The target was an RNA-binding protein from Bacillota.

Target sequence: MEVIKLRDEFIKLGQALKAANLVGSGVEAKMVIQDGEVLVNGEVCTQRGKKLYSGDTVTFADQTIKIEE

Starting antibody Fv, with each chain numbered sequentially: VH: EVQLQQSGAELVRAGSSVKMSCKASGYTFTEYFMNWVKQRPGQGLEWIGYIFAELNRIKYNEKFKGKTTLTVDKSSSTAYMQLRSLTSEDSAVYFCARQDLDSGPQGMAYWGQGTTLTVSS VL: DIQMTQTTSSLSASLGDRVTISCRASQDIGNLLNWYQQKPDGTVKLLIYYADKLHSGVPSRFSGSGSGTDYSLTISNLEQEDIATYFCQQSYGGTRTFGGGTKLEIK

This is the structural model for those sequences.
């Protein structure tokens, strides 16, 4: 499981996907999020600007990342 | 106006391959999903996959991985679907369908007329 | 995979009737549910998206409802042109699964 370390209080969902190299661009992040392909804490999230805090998980393309402080 | 024009009916032998086309017009081809959907005679609809041409991103229904290959030709605004190792179970009408994005998936609003495939032994 | 069940495979009704077609998902799909009409000639049209949003150009006698696992398409004031098969389809998690369809006939 890949881990994303927070630099601030939170990271937005689109930024997290880019930081994990799961997408190559903001356009790709928007596309896969709005298509319902991304899960946050096990549920589909279609909001690219969803704030993720320590302990949150993101699943996309059969990979799960965890957000940690 | 959005139009999806599919290639004509095919009669092919079992074990062979076929490639069918879906020519798009009336919109910016690279900015939308192109889905493919299968319908066996007298049966329901089954999603095969999509291709998103701008990023050349492809997603398949797991059932159709290995059976199908989705491609595009951006210069002609045409999507293609190839089916390999044909059997009688592949005899069906195949649709292409454009899907928009907004605040989530918005259904397949524009459909082609369908291509009928008949696989003979 | 998420399974979509339309328990009623065919339905007969009279002109002017109100009919309701049901669709059940094997899990909560967060209203990521669409309805399609397929005419006898094979033509397919989107009717409803996001469970209850009417697609542009679709007559207002069509409406969608439901949430979670249970969804419905309602057709009020049934007309001859409504002879068709109706499919639900989920879009949760980037996959797409259709229900088996409900064939509507006018008696």
């Amino acid at each position: 499981m890949e881990v994303i370390k927070l630099r601030d209080e939170f990271i937005k969902l689109g930024q997290a996907l880019k930081a994990a190299n799961l997408v190559g661009s903001g356009v790709e992040a928007k596309m896969v999020i709005q298509d319902g392909e991304v899960l946050v804490n096990g549920e589909v999230c279609t909001q690219r600007g969803k704030k993720l805090y320590s302990g949150d998980t993101v699943t996309f393309a059969d990979q799960t990342i965890k957000i940690e402080e | 106006e959005v139009q999806l024009q599919q290639s004509g009916a095919e009669l092919v032998r079992a074990g062979s391959s076929v490639k069918m086309s879906c020519k798009a017009s009336g919109y910016t081809f690279t900015e939308y999903f192109m889905n493919w959907v299968k319908q066996r005679p007298g049966q329901g609809l089954e999603w095969i996959g999509y291709i998103f041409a701008e990023l050349n991103r492809i997603k398949y229904n797991e059932k159709f991985k290995g059976k199908t290959t989705l491609t595009v030709d951006k210069s002609s605004s045409t999507a293609y679907m190839q089916l390999r190792s044909l059997t009688s179970e592949d005899s069906a009408v195949y649709f292409c369908a454009r899907q928009d994005l907004d605040s989530g998936p918005q259904g397949m609003a524009y459909w082609g007329q369908g291509t009928t495939l008949t696989v003979s032994s | 995979d998420i399974q979509m069940t339309q328990t009623t495979s065919s339905l007969s009704a009279s002109l002017g009737d109100r009919v309701t077609i049901s669709c059940r998902a094997s899990q909560d799909i967060g209203n990521l549910l669409n309805w399609y009409q397929q005419k006898p000639d094979g033509t397919v049209k989107l009717l409803i998206y996001y469970a209850d949003k009417l697609h542009s150009g679709v007559p207002s006698r069509f409406s969608g409802s439901g949430s979670g696992t249970d969804y419905s398409l309602t057709i009020s004031n049934l007309e001859q042109e409504d002879i068709a098969t109706y499919f639900c389809q989920q879009s949760y998690g980037g996959t797409r699964t259709f229900g088996g369809g409900t064939k509507l006939e006018i008696k």

Every structure and every effect on binding described here was predicted by a computer model rather than measured.

The first round tried VH K59P, and the verdict was probably a worse binder. The lysine, in CDR-H2, had only grazed target E37, while the proline made no lasting contact. VH Q106 picked up target D35, but VL G93 lost its backbone hydrogen bond to target G36, and VH R57 left target V32. Proline's rigid backbone may have unsettled its surroundings.

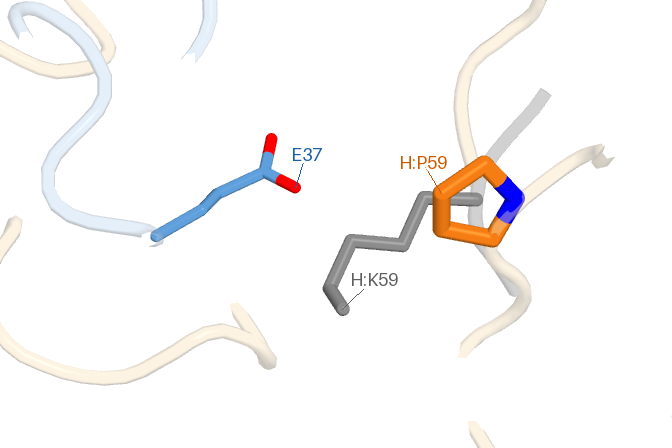
VH K59P near target E37, with the old side chain in gray, the new one in orange and target residues in blue. Dashes in these pictures mark polar contacts in a single prediction; the text goes by what most predictions agree on, which may be fewer bonds.

VH L55I made predicted binding weaker. Both side chains rested against E28, on a target helix. VH L101 and VL L32 found new contacts, but VH R57 lost target V32 and VH P105 lost target D35. Isoleucine branches closer to the backbone than leucine, which perhaps shifted how CDR-H2 sat.

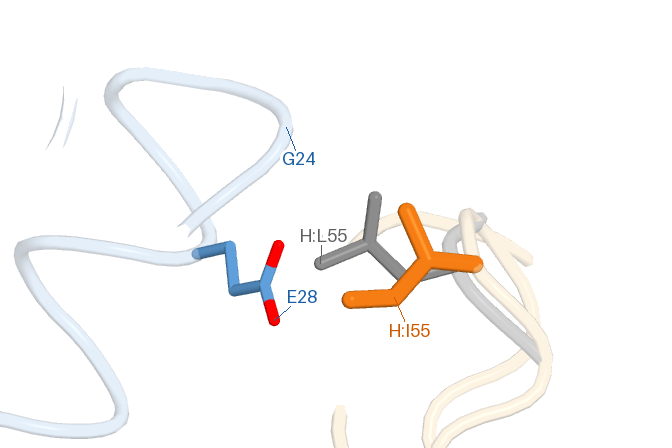
VH L55I with target G24 and E28, the old binder overlaid on the new pose.

Once VH D102E was made, the modelled interaction was undermined. Neither acid held a steady target contact, so the effect was presumably indirect. Nearby in CDR-H3, P105 and Q106 reached target Q34, while VH L101 came away from target M31 and VH R57 from target V32.

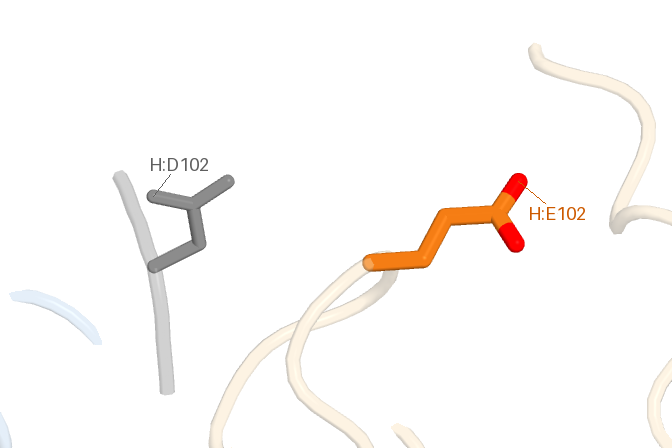
VH D102E, the old binder overlaid on the new pose, with no target residue close enough to show.

With VL G93H, the antibody was predicted to grip about as well as the parent. The histidine kept this CDR-L3 position's backbone hydrogen bond to target G36, added a hydrogen bond to the backbone of target E37, and leaned against target E37 and L39. Elsewhere, VH L101 bonded to target Q34 and VH P105 lost target D35. The extra contacts brought no clear benefit, and the mutation was not kept.

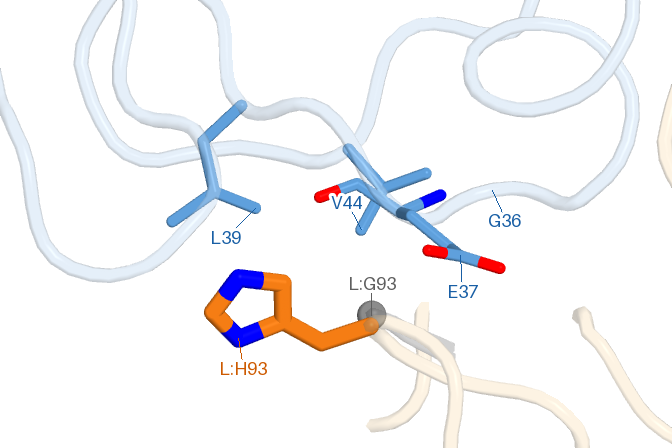
VL G93H with target G36, E37, L39 and V44.

Next door, VL G94K came out as probably a worse binder. The glycine had also hydrogen-bonded to target G36, backbone to backbone. With lysine, the model could not place the antibody reliably. A positive charge might seem suited to the target's D35 and E37, but so close an approach may leave little room for a side chain.

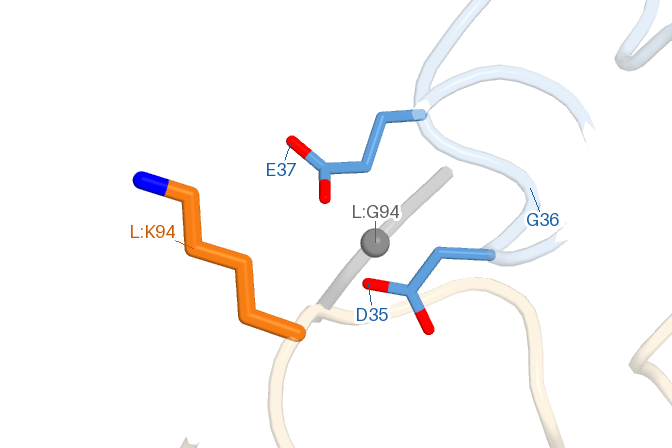
VL G94K with target D35, G36 and E37.

VL L32N made predicted binding much weaker. This CDR-L1 leucine had lain against V44 in a target loop, and the asparagine variant had no trustworthy pose. A polar amide is plausibly a poor partner for a greasy valine.

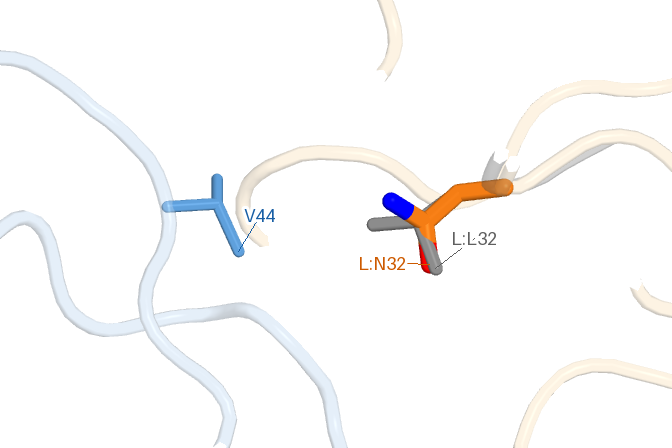
VL L32N overlaid on the parent's pose, with target V44.

Once VL G94D was made, the computed interaction was badly undermined, and the binding geometry became uncertain. Aspartate could repel target D35 and E37. Lysine had also done poorly, though, so the likelier common cause was losing glycine's small size and backbone freedom beside target G36.

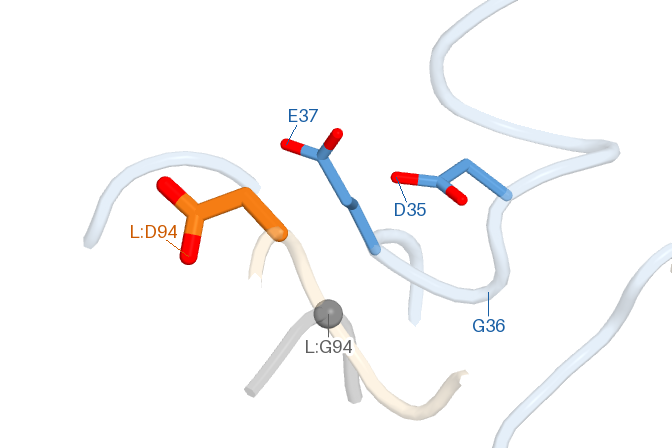
VL G94D with target D35, G36 and E37.

With VH F33K, the predicted grip was worse. The CDR-H1 phenylalanine had covered target M31 and D35, and the lysine traded that for a salt bridge to D35. Some contacts appeared elsewhere, but VH Y50 lost its hydrogen bond to target E37, and VH R57 and P105 lost packing. The charge pair apparently could not replace a broad ring against the helix.

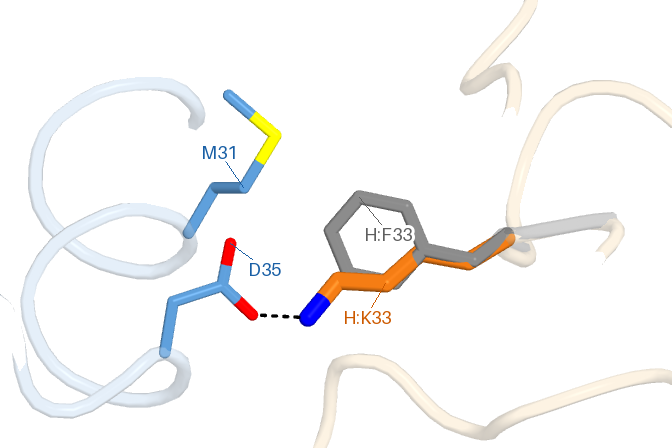
VH F33K with target M31 and D35, the old binder overlaid on the new pose.

VH S103Y was probably a better binder, and it became the new parent. The serine had just brushed target T46, and the tyrosine had no consistent target contact, so the contacts did not explain the gain. An effect on the shape of CDR-H3 is one possibility.

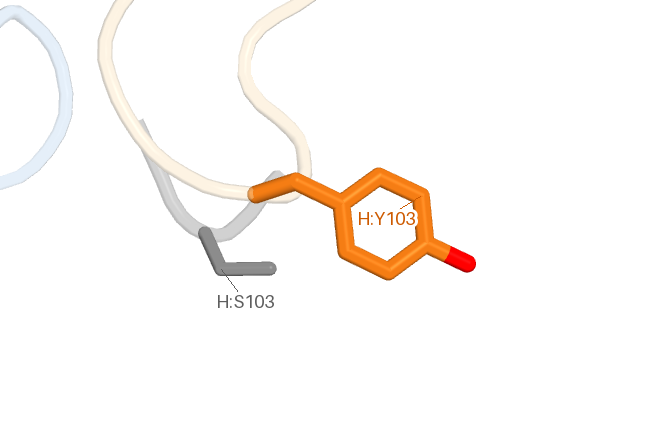
VH S103Y, with no target residue close enough to show.

On this new parent, VH F33R made predicted binding much weaker. The ring that had covered target M31 and D35 was gone, and no dependable pose emerged. As with lysine, a flexible, charged side chain seemed a poor substitute for an aromatic one.

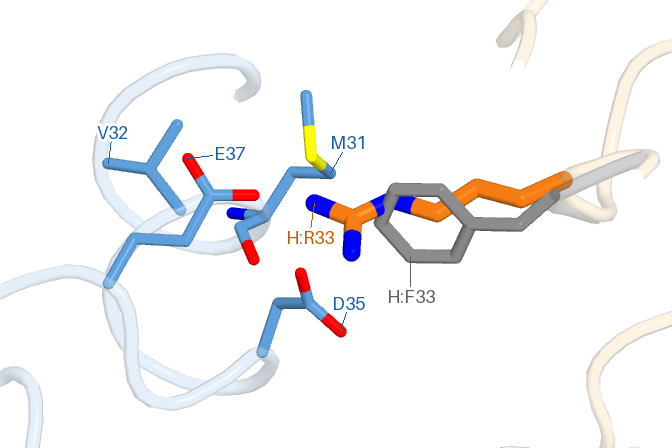
VH F33R overlaid on the parent's pose, with target M31, V32, D35 and E37.

Once VL G94K was made again, now alongside VH Y103, the modelled interaction was severely undermined. The parent's backbone bond to target G36 gave way to another unresolved pose, supporting the idea that this spot needed glycine.

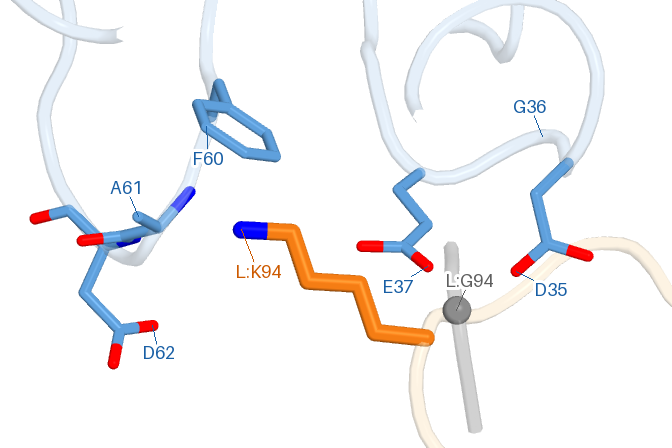
VL G94K overlaid on the parent's pose, with target D35, G36, E37, F60, A61 and D62.

With VH R57I, the antibody was expected to grip far worse. In the parent, this CDR-H2 arginine formed salt bridges with target E28 and E37 while lying against target M31 and V32. Isoleucine has neither the charge nor the reach to do that, which may be why the model found no convincing placement.

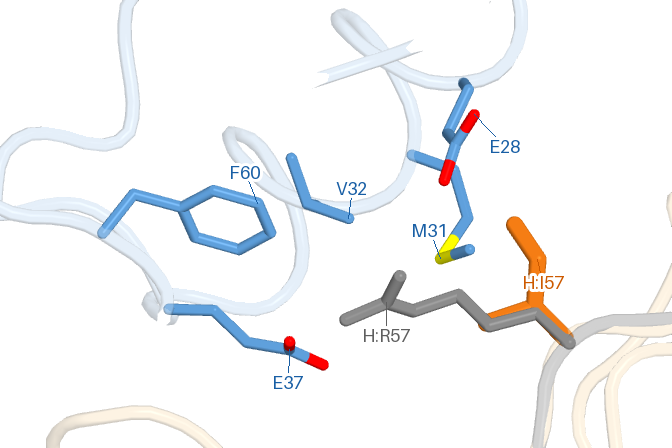
VH R57I overlaid on the parent's pose, with target E28, M31, V32, E37 and F60.

VH R57Y was probably a far worse binder too. Tyrosine retained the contact with target M31 but gave up V32 and the salt bridges. VH K59 paired with target E37 and VH Y50 engaged target D35, while VH Q99 lost its hydrogen bond to D35 and VH L101 left M31. Together, the two replacements suggested that this acidic patch called for a long, positive side chain.

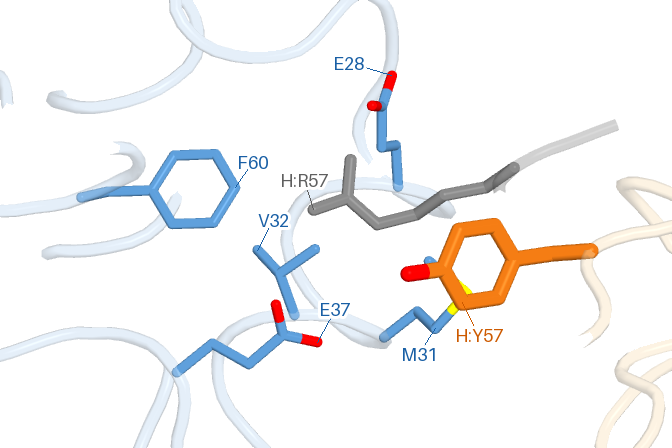
VH R57Y with target E28, M31, V32, E37 and F60.

VH F52L made predicted binding stronger, and it joined S103Y in the parent. Where the CDR-H2 phenylalanine had touched only target M31, the leucine met both E28 and M31. VH E31 now reached target V27, VH E54 hydrogen-bonded to target S25, and VH F33 gained target V32 as VH R57 let go of it. The smaller hydrophobic residue may have let the heavy chain settle more snugly along the helix.

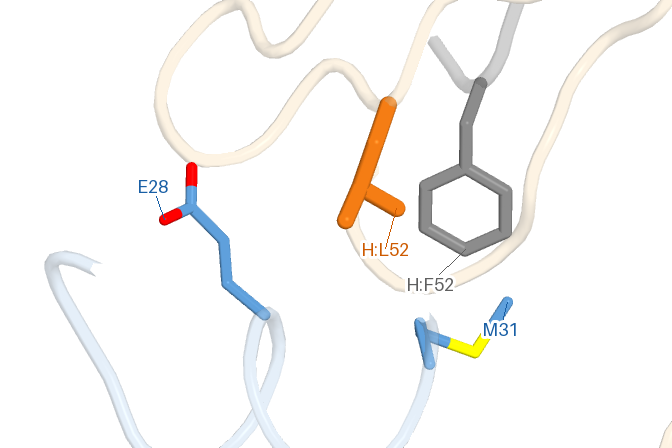
VH F52L with target E28 and M31.

Once VH F33R was made in this parent, the predicted interaction was greatly undermined. The arginine kept contact with target M31 and formed salt bridges with target D35 and E37, but lost the ring's contact with V32. VH E31 and E54 also lost target V27 and S25, respectively. Although VH P105 gained target Q34 and a like-charge clash between VH E54 and target E28 disappeared, the ring's fit seemed to matter more.

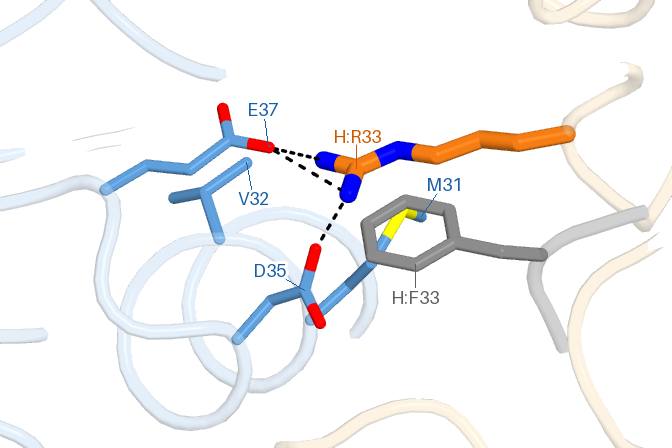
VH F33R with target M31, V32, D35 and E37.

With VL G93S, the computed grip was far worse. The backbone hydrogen bond to target G36 survived, and the changes showed up in the heavy chain. VH R57 returned to target V32 and E37, while VH E31, F33 and L52 lost the packing gained with F52L. The larger histidine had been tolerated here in the starting design, so bulk alone was an unlikely cause. Serine may instead have nudged this parent out of its closer fit.

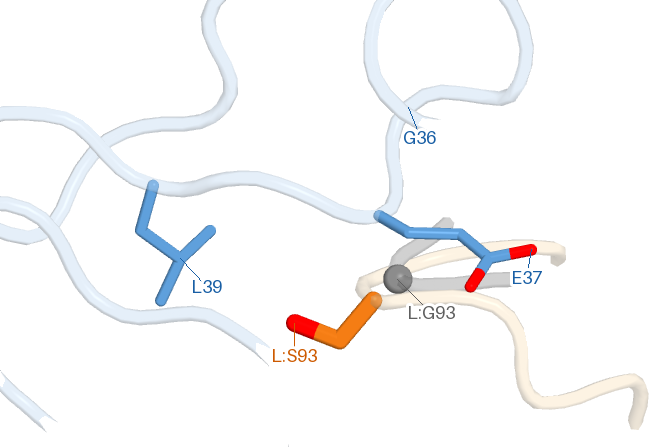
VL G93S with target G36, E37 and L39.

VL R96F was probably a much worse binder. The CDR-L3 arginine had formed a salt bridge with target D35, and without it the model could not settle on a pose. Phenylalanine offers a carboxylate neither charge nor a hydrogen-bond donor, the likely reason for the drop.

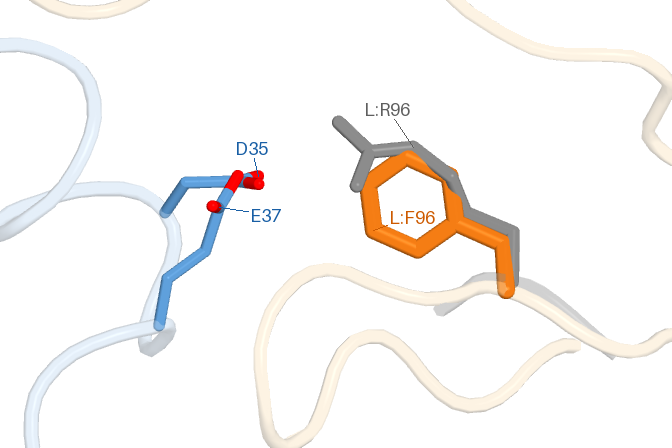
VL R96F overlaid on the parent's pose, with target D35 and E37.

The best design overall carried VH F52L and VH S103Y. It was predicted to bind far better than the starting antibody, though its modelled interface was only moderately certain.

Final sequence: VH: EVQLQQSGAELVRAGSSVKMSCKASGYTFTEYFMNWVKQRPGQGLEWIGYILAELNRIKYNEKFKGKTTLTVDKSSSTAYMQLRSLTSEDSAVYFCARQDLDYGPQGMAYWGQGTTLTVSS VL: DIQMTQTTSSLSASLGDRVTISCRASQDIGNLLNWYQQKPDGTVKLLIYYADKLHSGVPSRFSGSGSGTDYSLTISNLEQEDIATYFCQQSYGGTRTFGGGTKLEIK

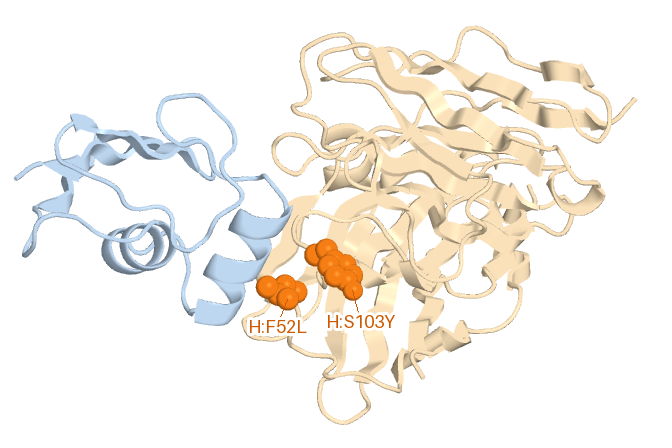
The final complex, with the target in pale blue, the antibody in pale orange and the changed side chains as orange spheres.

For this target, the predictions favored hydrophobic cover over its helical stretch from V27 to D35, centered on M31. That meant an aromatic ring at VH 33 and leucines at VH 52 and 55, with VH L101 alongside. The target's acids called for well-placed partners: VL R96 and VH Q99 for D35, VH Y50 for E37, and VH R57 for E28. In the final model, that arginine also reached target F60 and the backbone of L22. Tyrosine was preferred to serine at VH 103, for reasons the contacts left open.

On the light-chain side, the predictions favored a backbone hydrogen bond from VL 93 to target G36, with glycine the safest choice at both VL 93 and 94. They also favored keeping VL L32 and G94, even though neither held a steady target contact in the final model, where VL Y92 covered target V44. They argued against removing either VH R57 or VL R96, putting proline at VH 59, or trading the VH 33 ring for a positive charge, even one that makes salt bridges. Changes as mild as VH L55I, VH D102E and VL G93S also carried a predicted cost.